Changing a nanobody's interface with a bacterial HEPN protein

The starting design is a nanobody that sits across both ends of a bacterial HEPN protein chain and the surface near them. Every structure and outcome here reflects how a prediction model sees the interface, and none comes from the bench.

Target sequence: MKEKLYMLNKGLIKFKEWQEKAEEDMQSGHILIKHGGAPASIAFHAQQVAEKYLKGFIVFHGKSFEKTHHLDELINECKKVDNSFEDFADEIAMLDDYYIEARYPVDIKEDISLEEATEALEKSTKIRDFVLSKIENS

Starting nanobody: EVQLVESGGGLVQPGGSLRLSCAASGGSTIITYMGWFRQAPGKEREFVAAIHMFAGDTAYADSVKGRFTISADNSKNTAYLQMNSLKPEDTAVYYCAKLRLLTPTDWGQGTLVTVSS

Predicted starting complex, target first:
């Protein structure tokens, strides 16, 4: 029985690919905090953690998303599956500002404090843990 | 607590068809996987089919593959089992189940399917 039911886990395989990438961002954020890295870089990794976990949730449920870095768009797709994602509106609003398209130096938000960057990583961790809980209870 | 209610069982002649429904209600958790199991008199309950309610991926027991089709309407929290080319060996009480970690955790009351001339 369990071996036949394993074929139902195509979405879990896709989720784990996104999770792996998100965990690289999580590790990068923690290393930067520990070694005094730039707050804007820490906050960017926090945004990337949330983005990748939300994308993972979407593909786990057989859905697709537009090519986007906007967390509000991604969380709206997540809410179509599970409306409890609305509880993260404040976290998403904060994190959405920290995406950096580093094609040009002027695109870097440089007025972020270390306290704000640390808070960003904490908020992204809450989103990570929520997504993981949902996947593990599936 | 989630509540699962099966319907659609009955008496049918060999070669006939039936469609079972399982409506889920209650509970605070989204239902991702649902399945159908059956129990014939004097036998153990056996796996029939399962579905990912959102992605649509399916799994079937070998004994029903090609004859039975599981489907879902996640807007209604309902899974369906279309049973075609029914045989006397398909006679059983059919149970709907919610799966967690691909293991049944909640069961419906069952619906009787009798395939007889």
């Amino acid at each position: 029985m369990k071996e036949k039911l394993y074929m139902l886990n195509k979405g879990l395989i896709k989720f784990k690919e996104w999770q792996e990438k998100a965990e690289e961002d999580m590790q990068s954020g923690h290393i930067l905090i520990k070694h005094g890295g730039a707050p804007a870089s820490i906050a960017f990794h926090a945004q990337q953690v949330a983005e990748k976990y939300l994308k993972g949730f979407i593909v786990f449920h057989g859905k697709s998303f537009e090519k986007t870095h906007h967390l509000d768009e991604l969380i709206n797709e997540c809410k179509k599956v599970d409306n409890s994602f609305e509880d993260f509106a404040d976290e998403i609003a904060m994190l959405d500002d920290y995406y950096i398209e580093a094609r040009y130096p002027v695109d870097i938000k440089e007025d972020i404090s270390l306290e704000e960057a640390t808070e960003a990583l904490e908020k992204s961790t809450k989103i990570r843990d929520f997504v993981l809980s949902k996947i593990e209870n599936s | 607590e989630v509540q699962l209610v099966e319907s659609g069982g009955g008496l049918v002649q060999p070669g006939g068809s039936l469609r079972l429904s399982c409506a889920a209600s209650g509970g605070s958790t989204i239902i991702t996987y649902m399945g159908w199991f059956r129990q014939a008199p004097g036998k153990e309950r056996e796996f029939v089919a399962a579905i990912h309610m959102f992605a649509g991926d399916t799994a079937y027991a070998d004994s029903v593959k090609g004859r039975f089709t599981i489907s879902a309407d996640n807007s209604k929290n309902t899974a369906y089992l279309q049973m075609n080319s029914l045989k006397p060996e398909d006679t059983a009480v059919y149970y709907c189940a919610k799966l967690r970690l691909l293991t049944p955790t909640d069961w419906g009351q069952g619906t009787l399917v009798t395939v007889s001339s």

Residues are numbered sequentially along each chain, without an antibody scheme. The binder's CDR1 meets the target's Asp82, Phe60, Leu8 and terminal Ser138, while CDR2 lies against Phe60, His61, Val81 and Leu8. CDR3 reaches Asn137 and Ser138 at one end of the target and Met1 and Leu5 at the other. Framework residues add packing on Met1 and Leu5 and a salt bridge to Lys4. Each candidate is made from, and compared with, the best design so far, called the parent.

1. R100A+L102T makes the modelled interaction much weaker. In the parent's CDR3, Arg100 packs against and hydrogen-bonds to the target's Asn137, while Leu102 rests on Leu5. The candidate cannot be placed with confidence. Shortening both side chains plausibly removes support at both ends of the target, so the starting design stays.

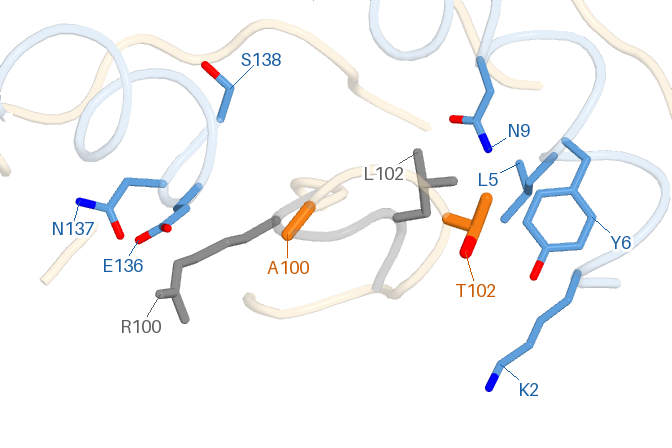
R100A+L102T near the target's Leu5 and Asn137, with old side chains gray, new ones orange and target residues blue. The close-ups each come from a single predicted structure, whose polar contacts are dashed; a bond that most other predictions lack is treated as absent in the text.

2. With Y33D+F54M, computed binding drops sharply and no reliable pose remains. The parent's Tyr33, in CDR1, covers the target's Leu8 and Ser138, and Phe54, in CDR2, lies on His61 and Val81. A small charged aspartate and a flexible methionine are probably poor substitutes for two broad rings, though their effects cannot be separated.

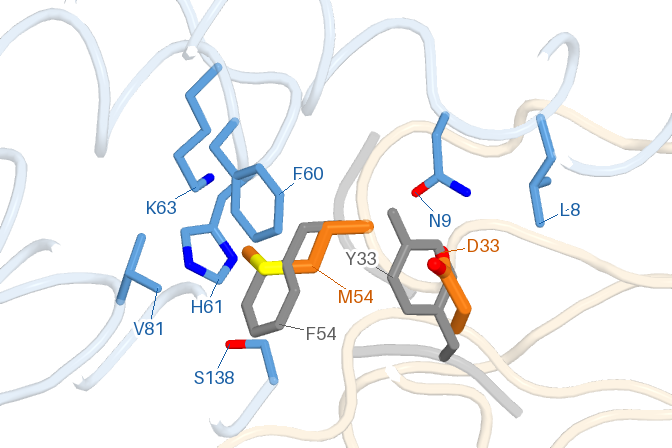
Y33D+F54M with the target's Leu8, His61, Val81 and Ser138.

3. A55V+D57W is expected to hurt badly. In CDR2, Ala55 only grazes the target's His61 and Gly62, and Asp57 leans on Leu8. Larger side chains may crowd this edge or disturb the loop, but the candidate has no trustworthy pose in which to check.

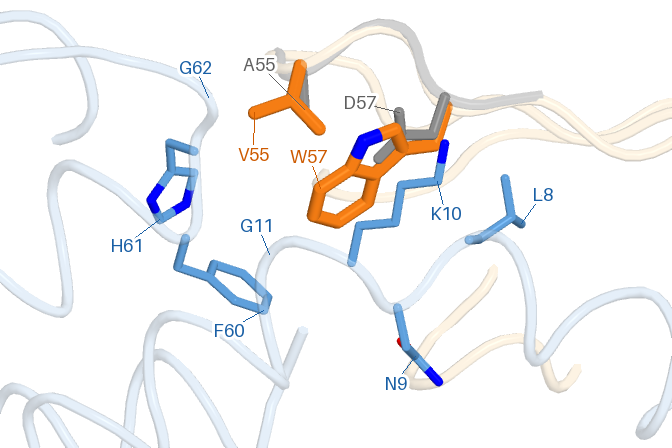
A55V+D57W laid onto the parent's pose, near the target's Leu8, His61 and Gly62.

4. With T32V+L99F, the modelled interface improves, and this candidate becomes the parent. In CDR1, Val32 gives up threonine's hydrogen bond to the target's Ser138 but still packs on it and on Phe60, whose ring should suit a nonpolar neighbour. In CDR3, Phe99 packs on Leu5, which leucine only brushed. The binder's Arg100 also gains a hydrogen bond to the backbone of Glu136. Either replacement could be responsible.

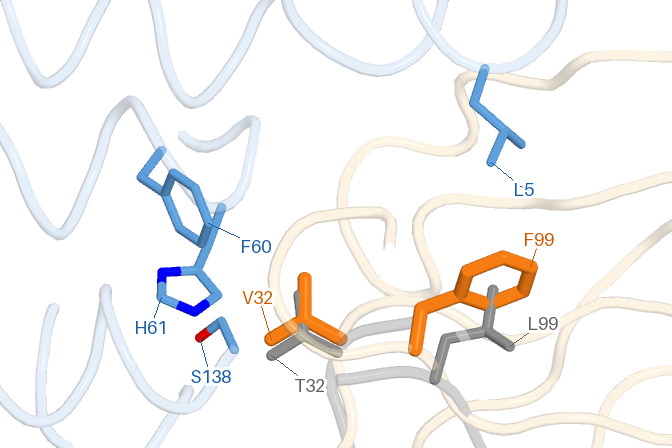
T32V+L99F beside the target's Leu5, Phe60 and Ser138.

5. D57G+L102P is far inferior by the score, and its placement is uncertain. This parent's Asp57 has only glancing contact with the target's Met7, Leu8 and Lys10, whereas Leu102 packs on Leu5, Leu8 and Asn9. Proline would probably give up much of that packing and constrain CDR3, while glycine could loosen CDR2.

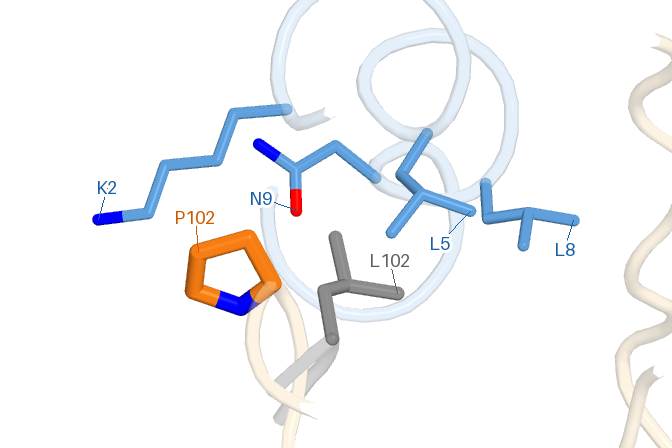
L102P laid onto the parent's pose, near the target's Leu5, Leu8 and Asn9.

6. T58I+A59Q makes the modelled interface deteriorate severely, leaving no dependable pose. In the parent's CDR2, Thr58 skims the target's Met7 and Leu8, and Ala59 sits against Leu8. A long, polar glutamine may fit badly where a methyl group meets leucine, although Ile58 could share the blame.

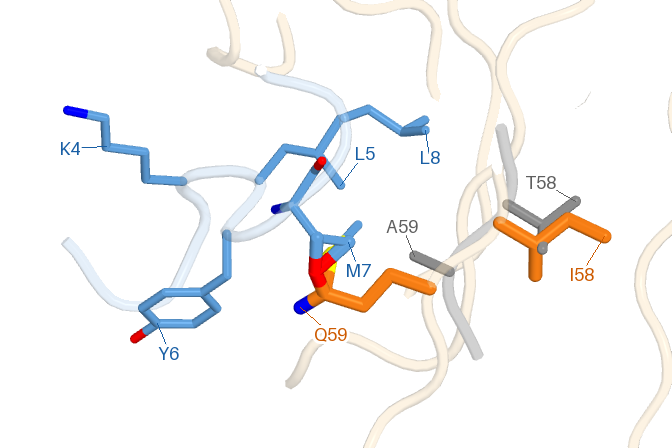
T58I+A59Q beside the target's Leu5, Met7 and Leu8.

7. R100V+L101R sends computed binding up, and both CDR3 replacements carry forward. Val100 still packs on the target's Asn137 but loses arginine's hydrogen bonds to it and to the Glu136 backbone. Arg101 drops leucine's packing on Glu136 and Ser138 while keeping the backbone-to-backbone hydrogen bond with Ser138. Elsewhere, the binder's Ala59 gains contact with Leu5 and its Phe47 loses contact with Lys4. These contacts do not explain the gain, though a positive charge at 101 may suit the acidic Glu136.

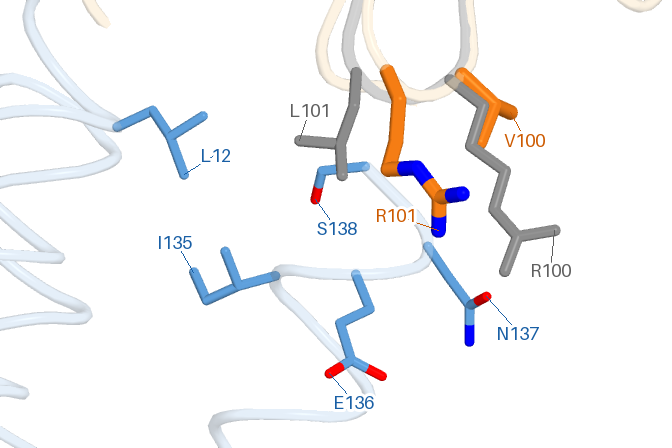
R100V+L101R with the target's Glu136, Asn137 and Ser138.

8. Under F54Y+V100R, the modelled interaction gets weaker. Tyr54 packs on the target's His61 and Val81 as phenylalanine does, with no new bond for its hydroxyl. Arg100 recovers its hydrogen bond to Asn137, yet the parent remains ahead. An unpartnered hydroxyl or adjacent arginines at the binder's 100 and 101 might account for the loss.

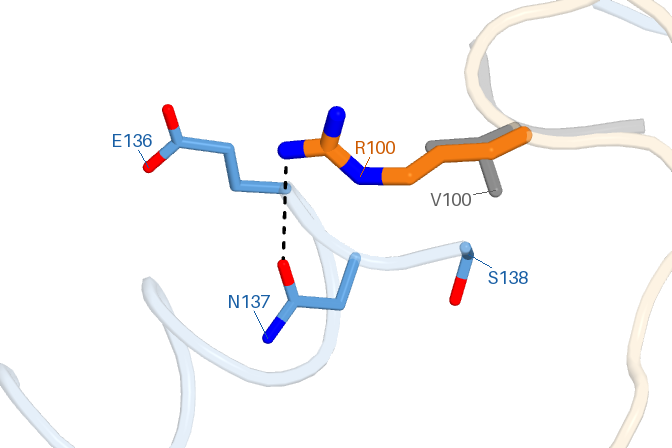
V100R near the target's Glu136, Asn137 and Ser138.

9. I30F+Y33F is inferior by the score. In CDR1, Phe30 extends isoleucine's contact with the target's Asp82 to His61 and Val81. Phe33 still packs on Leu8 and Ser138 but lacks the hydrogen bond that this parent's Tyr33 makes to the Leu8 backbone. That bond may matter more than the added packing, or the ring at 30 may itself be unhelpful.

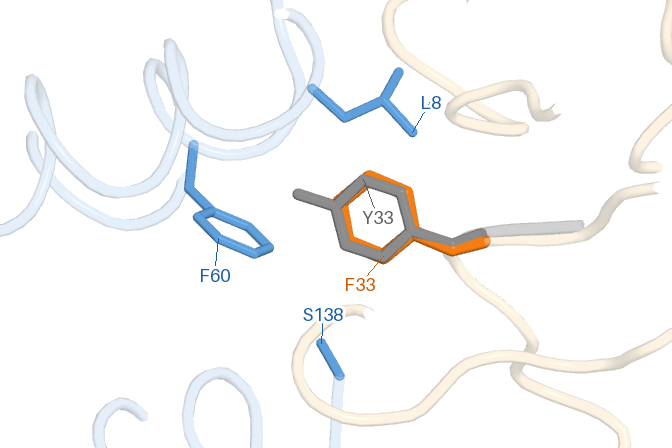
Y33F with the target's Leu8, Phe60 and Ser138.

10. For Y33R+D57P, computed binding falls steeply, and the model finds no convincing placement. Arginine can donate hydrogen bonds, but probably cannot reproduce the way Tyr33 both packs on the target's Leu8 and bonds to its backbone. Asp57 makes only marginal contacts, so any harm from proline may come through the shape of CDR2.

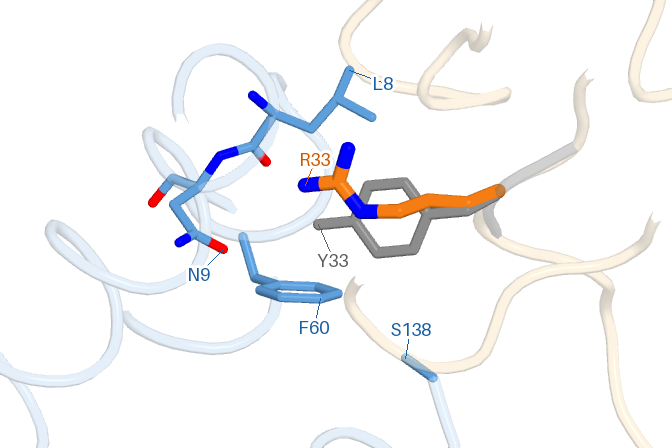
Y33R laid onto the parent's pose, near the target's Leu8 and Ser138.

11. F99G+V100P is expected to hurt greatly. In this parent, Phe99 just brushes the target's Leu5 and Ser138, and Val100 packs on Asn137. The candidate's pose is unreliable. A flexible glycine followed by a rigid proline could reshape CDR3 just ahead of the backbone bond from Arg101 to Ser138.

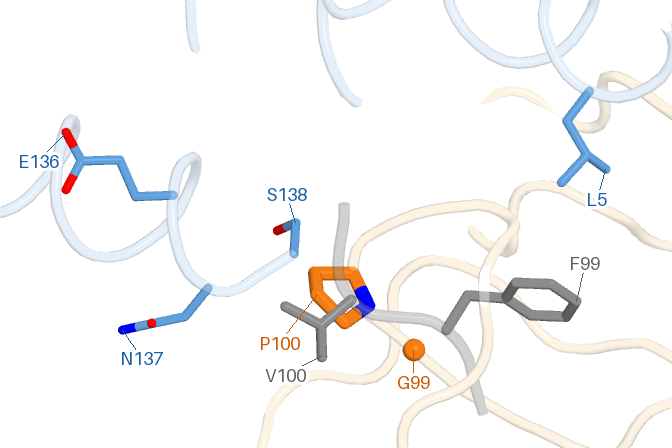
F99G+V100P laid onto the parent's pose, near the target's Leu5, Asn137 and Ser138.

12. The modelled interface deteriorates with A55S+V100R. Ser55, like alanine, hardly reaches the target's His61 and Gly62. Arg100 again hydrogen-bonds to Asn137, and Arg101 gains a salt bridge to Glu136, but the binder's Lys65 now lies near the like-charged Lys4. As in candidate 8, restoring Arg100 accompanies a loss, which suggests that valine suits this parent better, although neither case tests it alone.

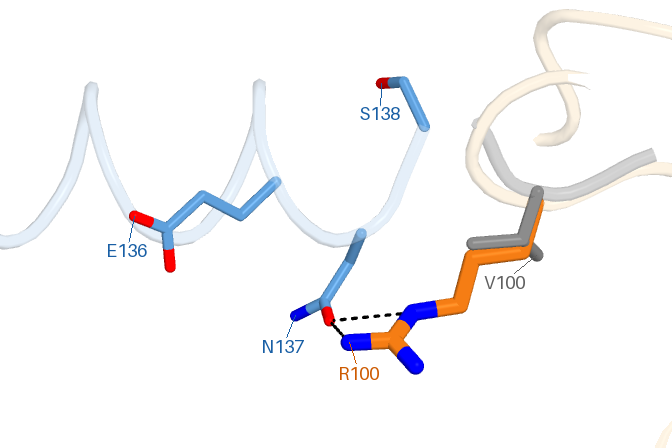
V100R beside the target's Glu136, Asn137 and Ser138.

13. I30K+V32L leaves the modelled interaction far weaker, without a credible pose. The parent's Ile30 touches the target's Asp82, and Val32 fits against Phe60 and Ser138. Lysine could in principle pair with that aspartate, but no benefit is evident. Leucine may be too long for a place that accommodates both threonine and valine.

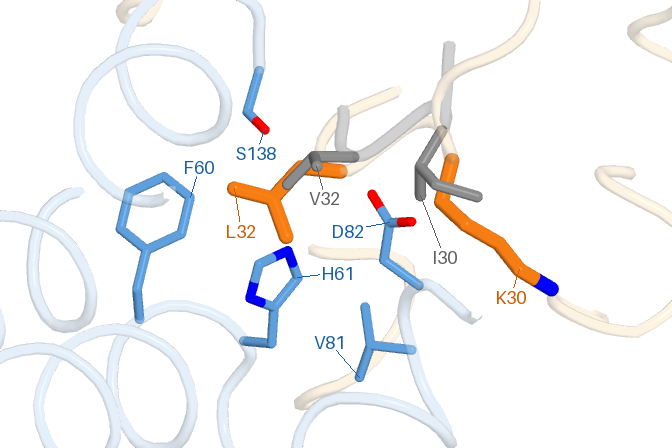
I30K+V32L with the target's Phe60, Asp82 and Ser138.

14. T58V+R101L brings computed binding down. Val58 stays at the fringe of the target's Met7 and Leu8, as threonine does. Leu101 keeps the backbone bond to Ser138 and adds packing on Glu136. The result fits a preference for positive charge near that glutamate, though losing the Thr58 hydroxyl may also count.

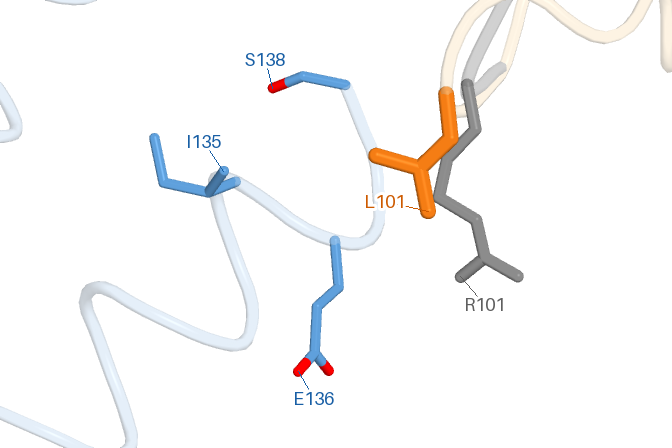
R101L with the target's Ile135, Glu136 and Ser138.

15. I30P+F99L is superior by the score and becomes the parent. Pro30 packs on the target's Asp82 as isoleucine does. Position 99 returns to its original leucine, which grazes only Ser138, whereas phenylalanine also skims Leu5. The contacts offer little explanation. Proline may steady CDR1, or leucine may fit the altered CDR3 better.

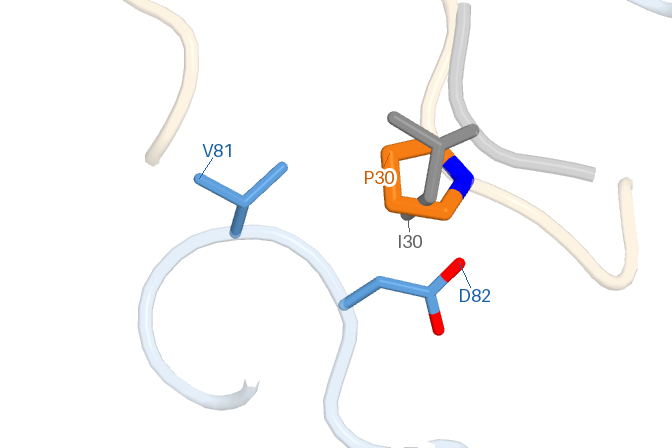
I30P beside the target's Val81 and Asp82.

Candidate 15 is the best design overall, far superior by the score to the start and with a confidently predicted interface. Its net replacements are I30P+T32V+R100V+L101R.

Final nanobody: EVQLVESGGGLVQPGGSLRLSCAASGGSTPIVYMGWFRQAPGKEREFVAAIHMFAGDTAYADSVKGRFTISADNSKNTAYLQMNSLKPEDTAVYYCAKLVRLTPTDWGQGTLVTVSS

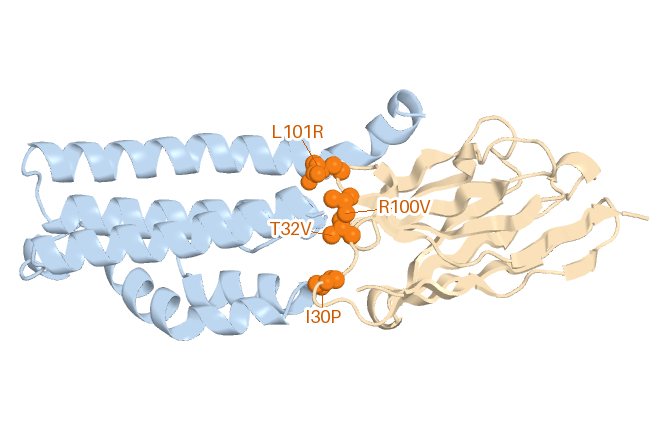
The final complex, with the target pale blue, the binder pale orange and side chains that differ from the start as orange spheres.

The predictions favor a binder that covers the target's Met1, Leu5 and Leu8 with nonpolar side chains: Phe37 and Phe47 from the framework, a small Ala59, and Leu102. Tyr33 supplies both a ring against Leu8 and a hydrogen bond to its backbone, while the binder's Asp62 pairs with Lys4. On the neighbouring patch, they favor a compact Val32 against Phe60, His52 bonded to the Phe60 backbone, an aromatic Phe54 over His61 and Val81, and Pro30 against Asp82. At the target's C-terminal end, the preferred arrangement is a small, branched Val100 on Asn137, followed by Arg101, which bonds to the Glu136 backbone and keeps the main-chain link to Ser138.

Because replacements come in pairs, these preferences are inferences. The predictions argue against replacing Tyr33, shortening Leu102, enlarging residues 32 or 59, and disturbing Asp57 or putting glycine or proline into CDR3 at the positions tried. Extra contacts alone are a poor guide here, since several candidates gain a hydrogen bond or more packing while their computed binding goes down.